Client: The surface to be covered combines a strand, several helices and the loops around them. It belongs to a bacterial mandelate racemase/muconate lactonizing enzyme C-terminal domain-containing protein.

The target sequence is: MRDQLDGWATAGFTAVKIKVGEDHGARLARDTSRVRQARAALGPHIDLFVDANGAYGAQQAINWWRNLHDSGAQVTWFEEPVSSDDLAGLARVRDAVGADVTAGEYGYDLTYFGRMLAAEAVDCLQVDVTRCGGITEWLRIAAVAASRHLDVSGHCAPHAHAAVAAATPNLRHLEWFHDHTRIESLLFDGATEAVNGTLTLTDAPGNGLTLRRHRAEQFRVS

The starting minibinder, with 65 residues, is: MTTYDIPDEGTLLLESDDMPELLRAVRESVRRLRARGANVVVTVFPARDALYATITDLNALRRRR

This is the structural model for those sequences.
Amino acid sequence: MRDQLDGWATAGFTAVKIKVGEDHGARLARDTSRVRQARAALGPHIDLFVDANGAYGAQQAINWWRNLHDSGAQVTWFEEPVSSDDLAGLARVRDAVGADVTAGEYGYDLTYFGRMLAAEAVDCLQVDVTRCGGITEWLRIAAVAASRHLDVSGHCAPHAHAAVAAATPNLRHLEWFHDHTRIESLLFDGATEAVNGTLTLTDAPGNGLTLRRHRAEQFRVS
Amino acid sequence: MTTYDIPDEGTLLLESDDMPELLRAVRESVRRLRARGANVVVTVFPARDALYATITDLNALRRRR
Repeated sequence: MRDQLDGWATAGFTAVKIKVGEDHGARLARDTSRVRQARAALGPHIDLFVDANGAYGAQQAINWWRNLHDSGAQVTWFEEPVSSDDLAGLARVRDAVGADVTAGEYGYDLTYFGRMLAAEAVDCLQVDVTRCGGITEWLRIAAVAASRHLDVSGHCAPHAHAAVAAATPNLRHLEWFHDHTRIESLLFDGATEAVNGTLTLTDAPGNGLTLRRHRAEQFRVS
Repeated sequence: MTTYDIPDEGTLLLESDDMPELLRAVRESVRRLRARGANVVVTVFPARDALYATITDLNALRRRR
């Protein structure tokens, strides 16, 4: 019986993270439906994480999570429910929801993370090893988080992954760097492009992406 | 469901209107790749017209470089 229920664990999954906050948070019903469908497909034993990439306002995120929780989805990790610049909003969401709240991947230095910790804004820091100043600064950030009994999570380049993991006693999750920008630029309209080091954001519906079907067709295999 | 294989990026792109269908396809693809010793990264995201998942074989991407 347990083996039949654990097909995802047999495939090597312990958690799945899905992106939410479609159309800058304008599609809450679709976000809810997608998370519920994901829980149904994953069964009850796989951890389910959501990442809004700062798409919601604080009260919106709280209301949305409560509706989701009442539906039985069992989301345990709510990444960047509001902008990481909104430390007070992060703290409000953290206080009101049952999931761990995380943010911080855009932080550049220890001072920023110190403000996040002082605001009690998160249950776990989310830190990009490269953006925060490299492995040395990562270790300083992790030590400060540990002093408050908090874990760090984040992502780093594949070549640094083993060293970061071995050096960080309070590590919760360490993701590989993913190269979504090249896939988005190649196959989707609405992708954000850098122009002289400045990104131009679009207001297009849905995460701003639409598949370029004429270009994608050459890669189609089914 | 539609599948795209982008070998220069070591990536499969899966497209579906149905989240359970998409996730089942992700599970099968990951199982196959891991059986061959691949390290994979998976992202599931909504877009305007459909749901998508990317499955990137980091070993294949490293060999491309």

Consultant: All structures and binding outcomes here are computed predictions, not experimental measurements. Each step is compared with the incumbent, the best design so far. The starting design has no reliable placement on the target.

Client: What do V44Y and F45E do, side by side in the binder's third strand?

Consultant: Neither Val44 nor Phe45 has dependable contacts. The pair scores below the incumbent and is dropped. The placement stays uncertain, so contacts cannot explain the decline.

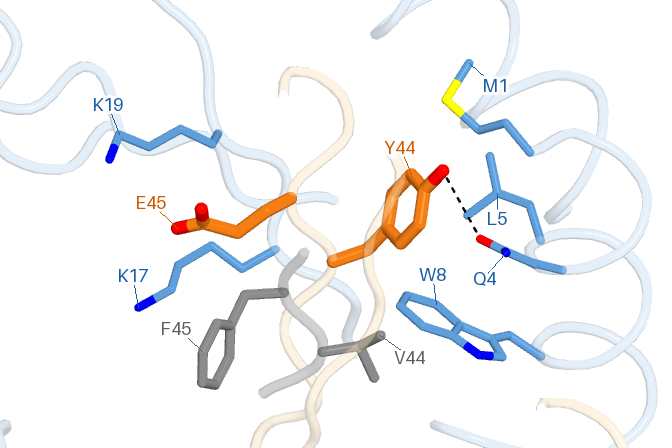
V44Y and F45E near target Trp8, Lys17 and Lys19, with the old binder laid onto the new pose, old side chains gray, new ones orange and target residues blue. Throughout, dashed lines are the polar contacts of just the one model drawn; the text goes by what most predictions agree on, which may be fewer bonds.

Client: And V44R with A47E, in the same strand?

Consultant: Like Val44, Ala47 has no known partner. This variant ranks lower and remains unplaced. Both Val44 replacements accompany a decline, but neither comes alone, so the cause is open.

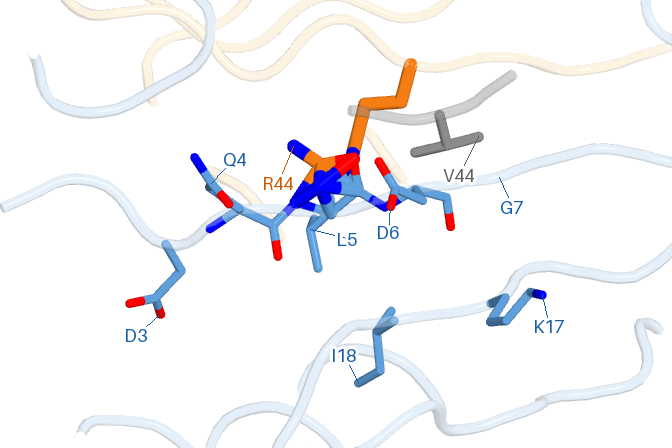
V44R with target Asp3, Asp6, Lys17 and Ile18.

Client: What about I6S, in the first strand?

Consultant: Ile6 has no established contacts. The substitution is predicted to be harmless, but the small polar serine brings no settled pose, and the incumbent stays.

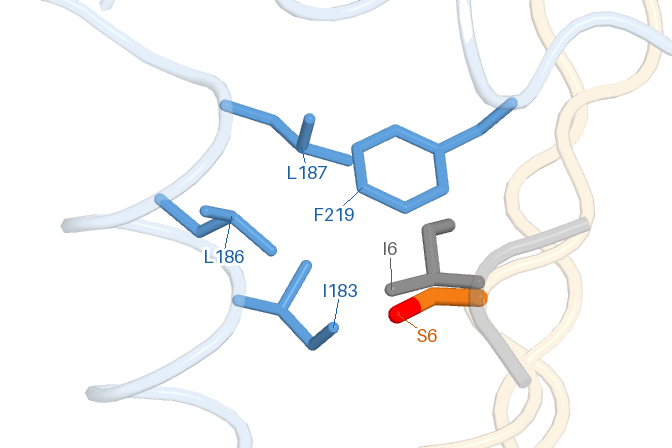
I6S with target Ile183, Leu186, Leu187 and Phe219.

Client: Suppose we combine E9M, in a loop, with F45A.

Consultant: Neither Glu9 nor Phe45 can be assigned a partner. The variant ranks about level, still without a trustworthy position, and is not kept.

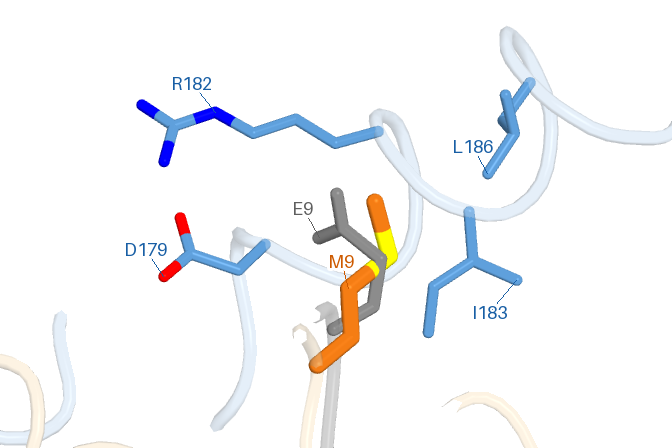
E9M with target Asp179, Arg182 and Ile183.

Client: How do E15L, in the second strand, and F45W fare?

Consultant: What Glu15 and Phe45 touch is unknown. Affinity is expected to stay much the same. The added hydrophobic surface fails to settle the binder, and both are set aside.

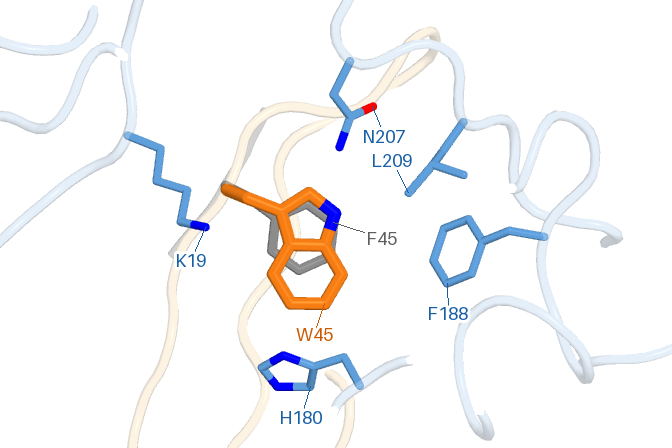
F45W with target Lys19, His180, Phe188 and Leu209.

Client: And L13I, also in the second strand?

Consultant: Leu13 has no reliable contacts either. Its isomer scores about even with the incumbent, leaves the docking unresolved and is not adopted.

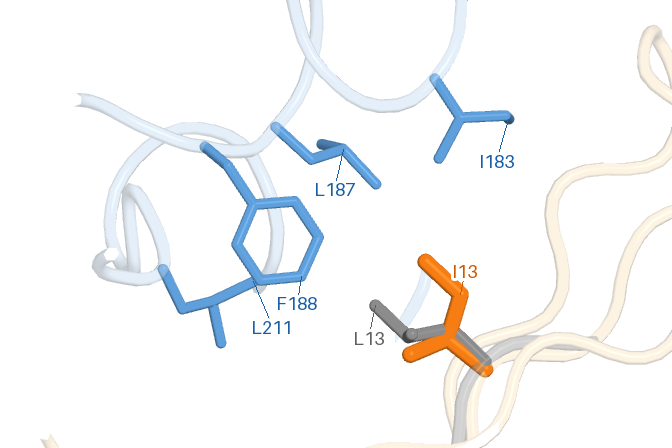
L13I with target Ile183, Leu187, Phe188 and Leu211.

Client: What of R27H, in the first helix, with R48K, in a loop?

Consultant: Neither arginine has a defined partner. The pair is predicted to be neutral and is left behind. With the binder still unplaced, such ties say little about these positions.

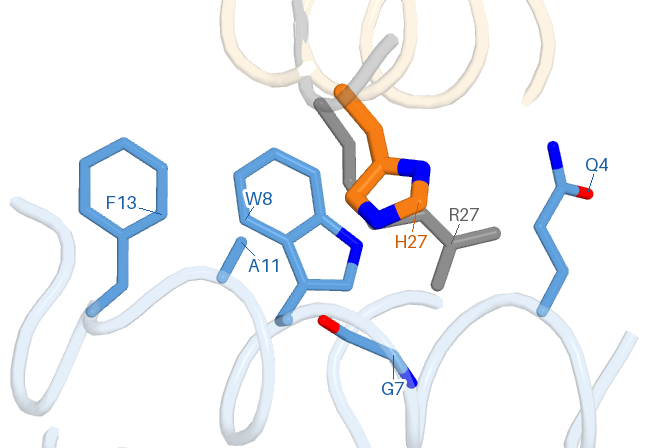
R27H with target Gln4, Trp8, Ala11 and Phe13.

Client: What happens with N39E, in the loop before the third strand?

Consultant: Asn39 has no assignable contacts. The substitution is expected to enhance affinity, and the variant becomes the incumbent. A credible pose appears, with Glu39 against target Trp176. Its longer side chain may reach the ring more easily, though that hardly explains the whole placement.

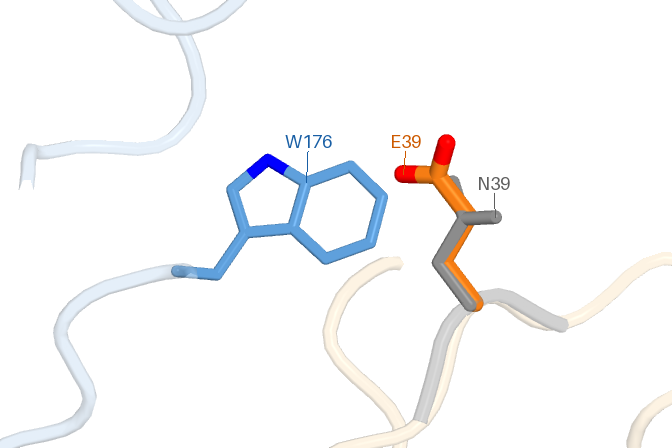
N39E with target Trp176.

Client: Then L23F, in the first helix, with V41F, in the third strand?

Consultant: Leu23 rests on target Trp8, Ala38, Ala41 and Leu42, and Val41 on target Trp176 and His178. The pair scores far above the incumbent, and both are carried forward.

The binder shifts. Phe23 meets target Ile18, Gln37, Ala38 and Ala41, while Phe41 meets target Phe13, Lys17 and Glu175. Binder Val42 now touches target Val16 and forms a backbone hydrogen bond with Lys17, and binder Thr43 reaches target Lys19. Some earlier contacts from the binder's first helix disappear. The rings probably fill space in a way that favors strand pairing, though this step cannot divide the credit.

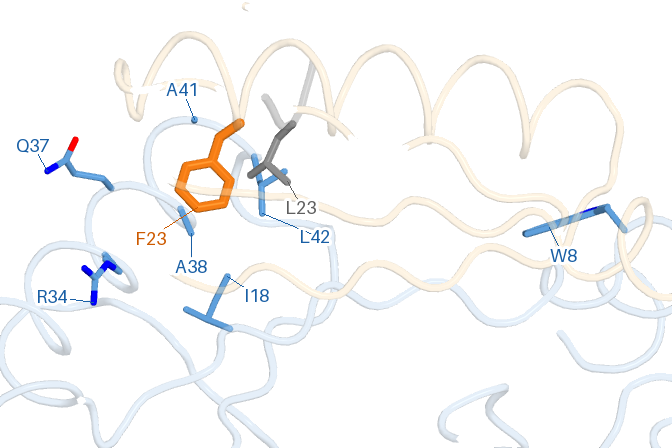
L23F with target Trp8, Ile18, Gln37, Ala38 and Ala41.

Client: How about P20F and R34K, both in the first helix?

Consultant: Pro20 only grazes target Gln37, and binder Arg34 lies against target Thr14. Together the substitutions are predicted to diminish binding sharply and are rejected.

Phe20 contacts target Ala40 and Ala41, and Lys34 hydrogen-bonds to the backbone of target Ala11. But the pose moves, parting binder Phe23 from target Ile18, Phe41 from Lys17 and Val42 from Val16. The new contacts apparently cannot make up for the weaker hold on the target's strand.

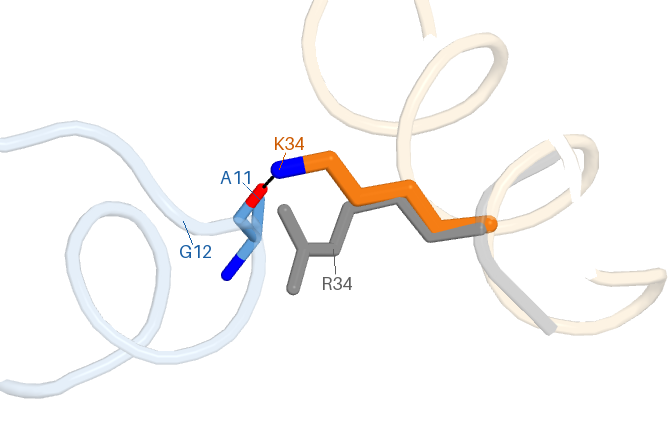
R34K with target Ala11 and Gly12, the old binder laid onto the new pose.

Client: What do F41A and V42R do to the third strand?

Consultant: Phe41 touches target Phe13, Lys17 and Glu175. Val42 sits on target Val16 and makes backbone hydrogen bonds with Ala15 and Lys17. The variant ranks far lower, and its placement becomes unreliable. Removing the ring or forcing a long, charged side chain into a hydrophobic contact could each be responsible.

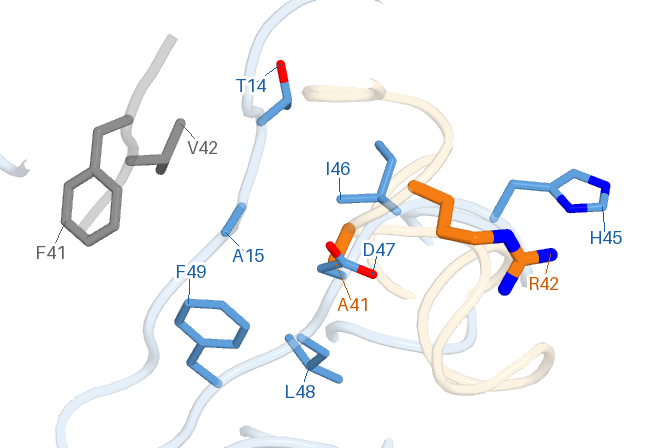
F41A and V42R with target Thr14, Ala15, Ile46 and Asp47, the variant laid onto the earlier pose.

Client: And V30Y, in the first helix?

Consultant: Val30 just brushes target Thr14. The substitution is expected to reduce affinity greatly, and no dependable pose survives. Tyrosine may be too bulky there, so a light contact need not mean spare room.

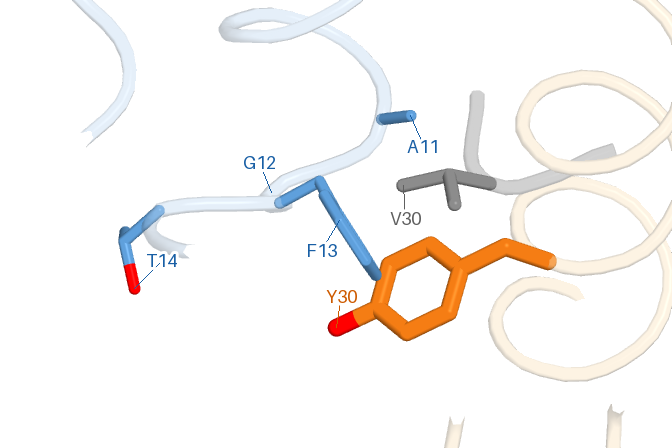
V30Y with target Ala11, Gly12, Phe13 and Thr14.

Client: What about F41L alone?

Consultant: Phe41 again starts against target Phe13, Lys17 and Glu175. Leucine scores far below it, leaving the binder without a clear position. This isolates position 41 and suggests that, in this pose, hydrophobicity is not enough without the broad, flat ring.

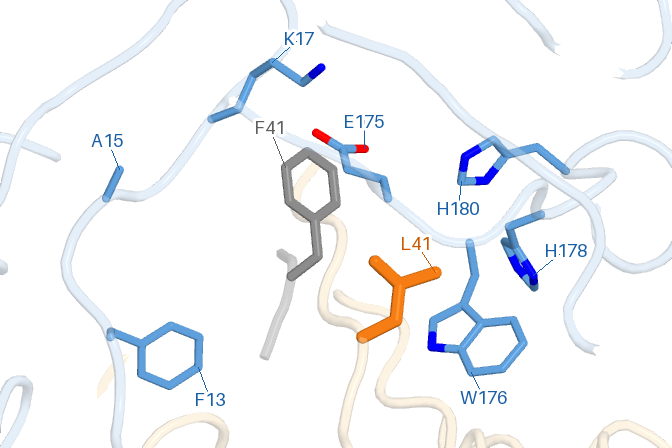
F41L with target Phe13, Lys17, Glu175 and Trp176.

Client: Consider V40P, in the third strand, with L61E, in the second helix.

Consultant: Val40 forms a backbone hydrogen bond with target Phe13, and Leu61 leans on target Trp176. The pair is predicted to be very harmful, and the placement is lost. Proline lacks the amide hydrogen used in strand pairing, and glutamate puts charge into a hydrophobic contact. Either might account for it.

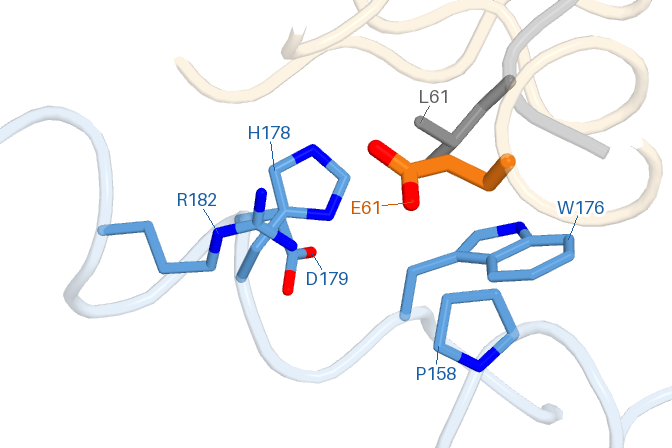
L61E with target Pro158, Trp176, Asp179 and Arg182.

Client: What does E9D do in its loop?

Consultant: Glu9 touches target Arg182 and Ile183, forming a salt bridge with the arginine. The variant ranks about the same, so Glu9 stays. Asp9 keeps the bridge but sits near the like charge of target Asp179. Binder Pro7 gains target Phe219, while Ile6 loses Leu187. The retained bridge and offsetting changes may explain the tie.

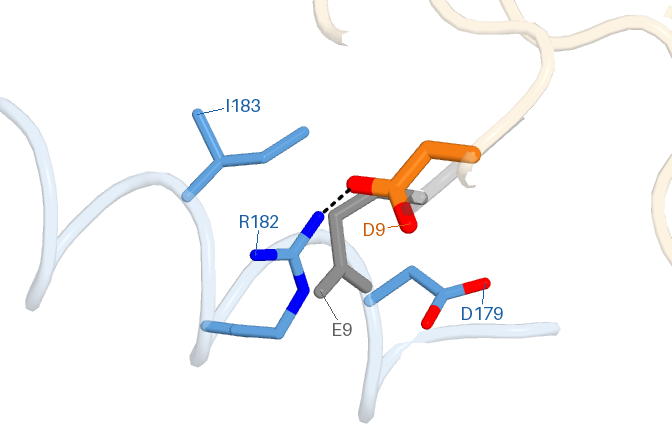
E9D with target Asp179, Arg182 and Ile183.

Client: And T3I, in the first strand, with M19E, in the first helix?

Consultant: Thr3 lies on target Val221, pairs with its backbone and hydrogen-bonds to Ser222. Met19 rests against target Arg34 and Gln37. The combination is predicted to boost binding strongly and becomes the incumbent.

Ile3 gives up the side-chain hydrogen bond, keeps the backbone bonds and fits against both Val221 and Ser222. Glu19 forms a salt bridge with target Arg34 and a hydrogen bond with Gln37. Binder Phe23 trades target Ala41 for Arg34, and Leu61 leaves target Trp176. Isoleucine suits a strand, and glutamate complements arginine, so both may contribute, but neither is isolated.

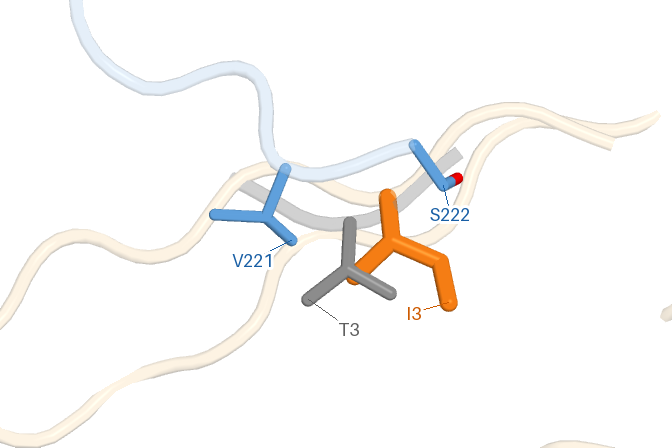
T3I with target Val221 and Ser222.

Client: Which design comes out best overall?

Consultant: The one carrying T3I, M19E, L23F, N39E and V41F. It ranks far higher than the start and has a confidently predicted interface.

Its sequence is: MTIYDIPDEGTLLLESDDEPELFRAVRESVRRLRARGAEVFVTVFPARDALYATITDLNALRRRR

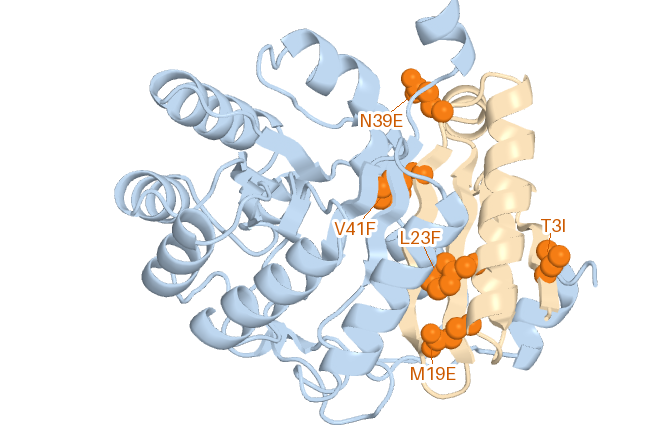
The final complex, with the target pale blue, the binder pale orange and side chains that differ from the start as orange spheres.

Client: So what does this target want from a binder?

Consultant: The predictions favor backbone pairing along separate edges. Binder Val40, Val42 and Val44 pair with the target from Phe13 to Lys19, while binder Ile3 and Asp5 pair with target Val221 and Phe219.

Among side chains, the clearest preference is phenylalanine at binder position 41, which finishes against target Ala15, Lys17 and Trp176. Glutamate is favored over asparagine at 39, where it finishes beside target Phe13. Phe23 and Glu19, facing the target helix around Arg34, and the hydrophobic Ile3 are supported only in combinations. Either acid serves at binder position 9, opposite target Arg182.

In the final model, binder Ile6, Leu13, Phe45 and Tyr52 also cover the hydrophobic patch around target Ile183, Leu187, Phe188 and Leu211. Binder Glu15 and Arg62 form salt bridges with target Arg213 and Glu175. Their individual value is not established.

The predictions argue against shrinking Phe41 or placing a bulky ring at binder position 30. With less certainty, because these come in pairs, they also disfavor proline or arginine in the third strand's pairing positions, charge at 61, and P20F with R34K.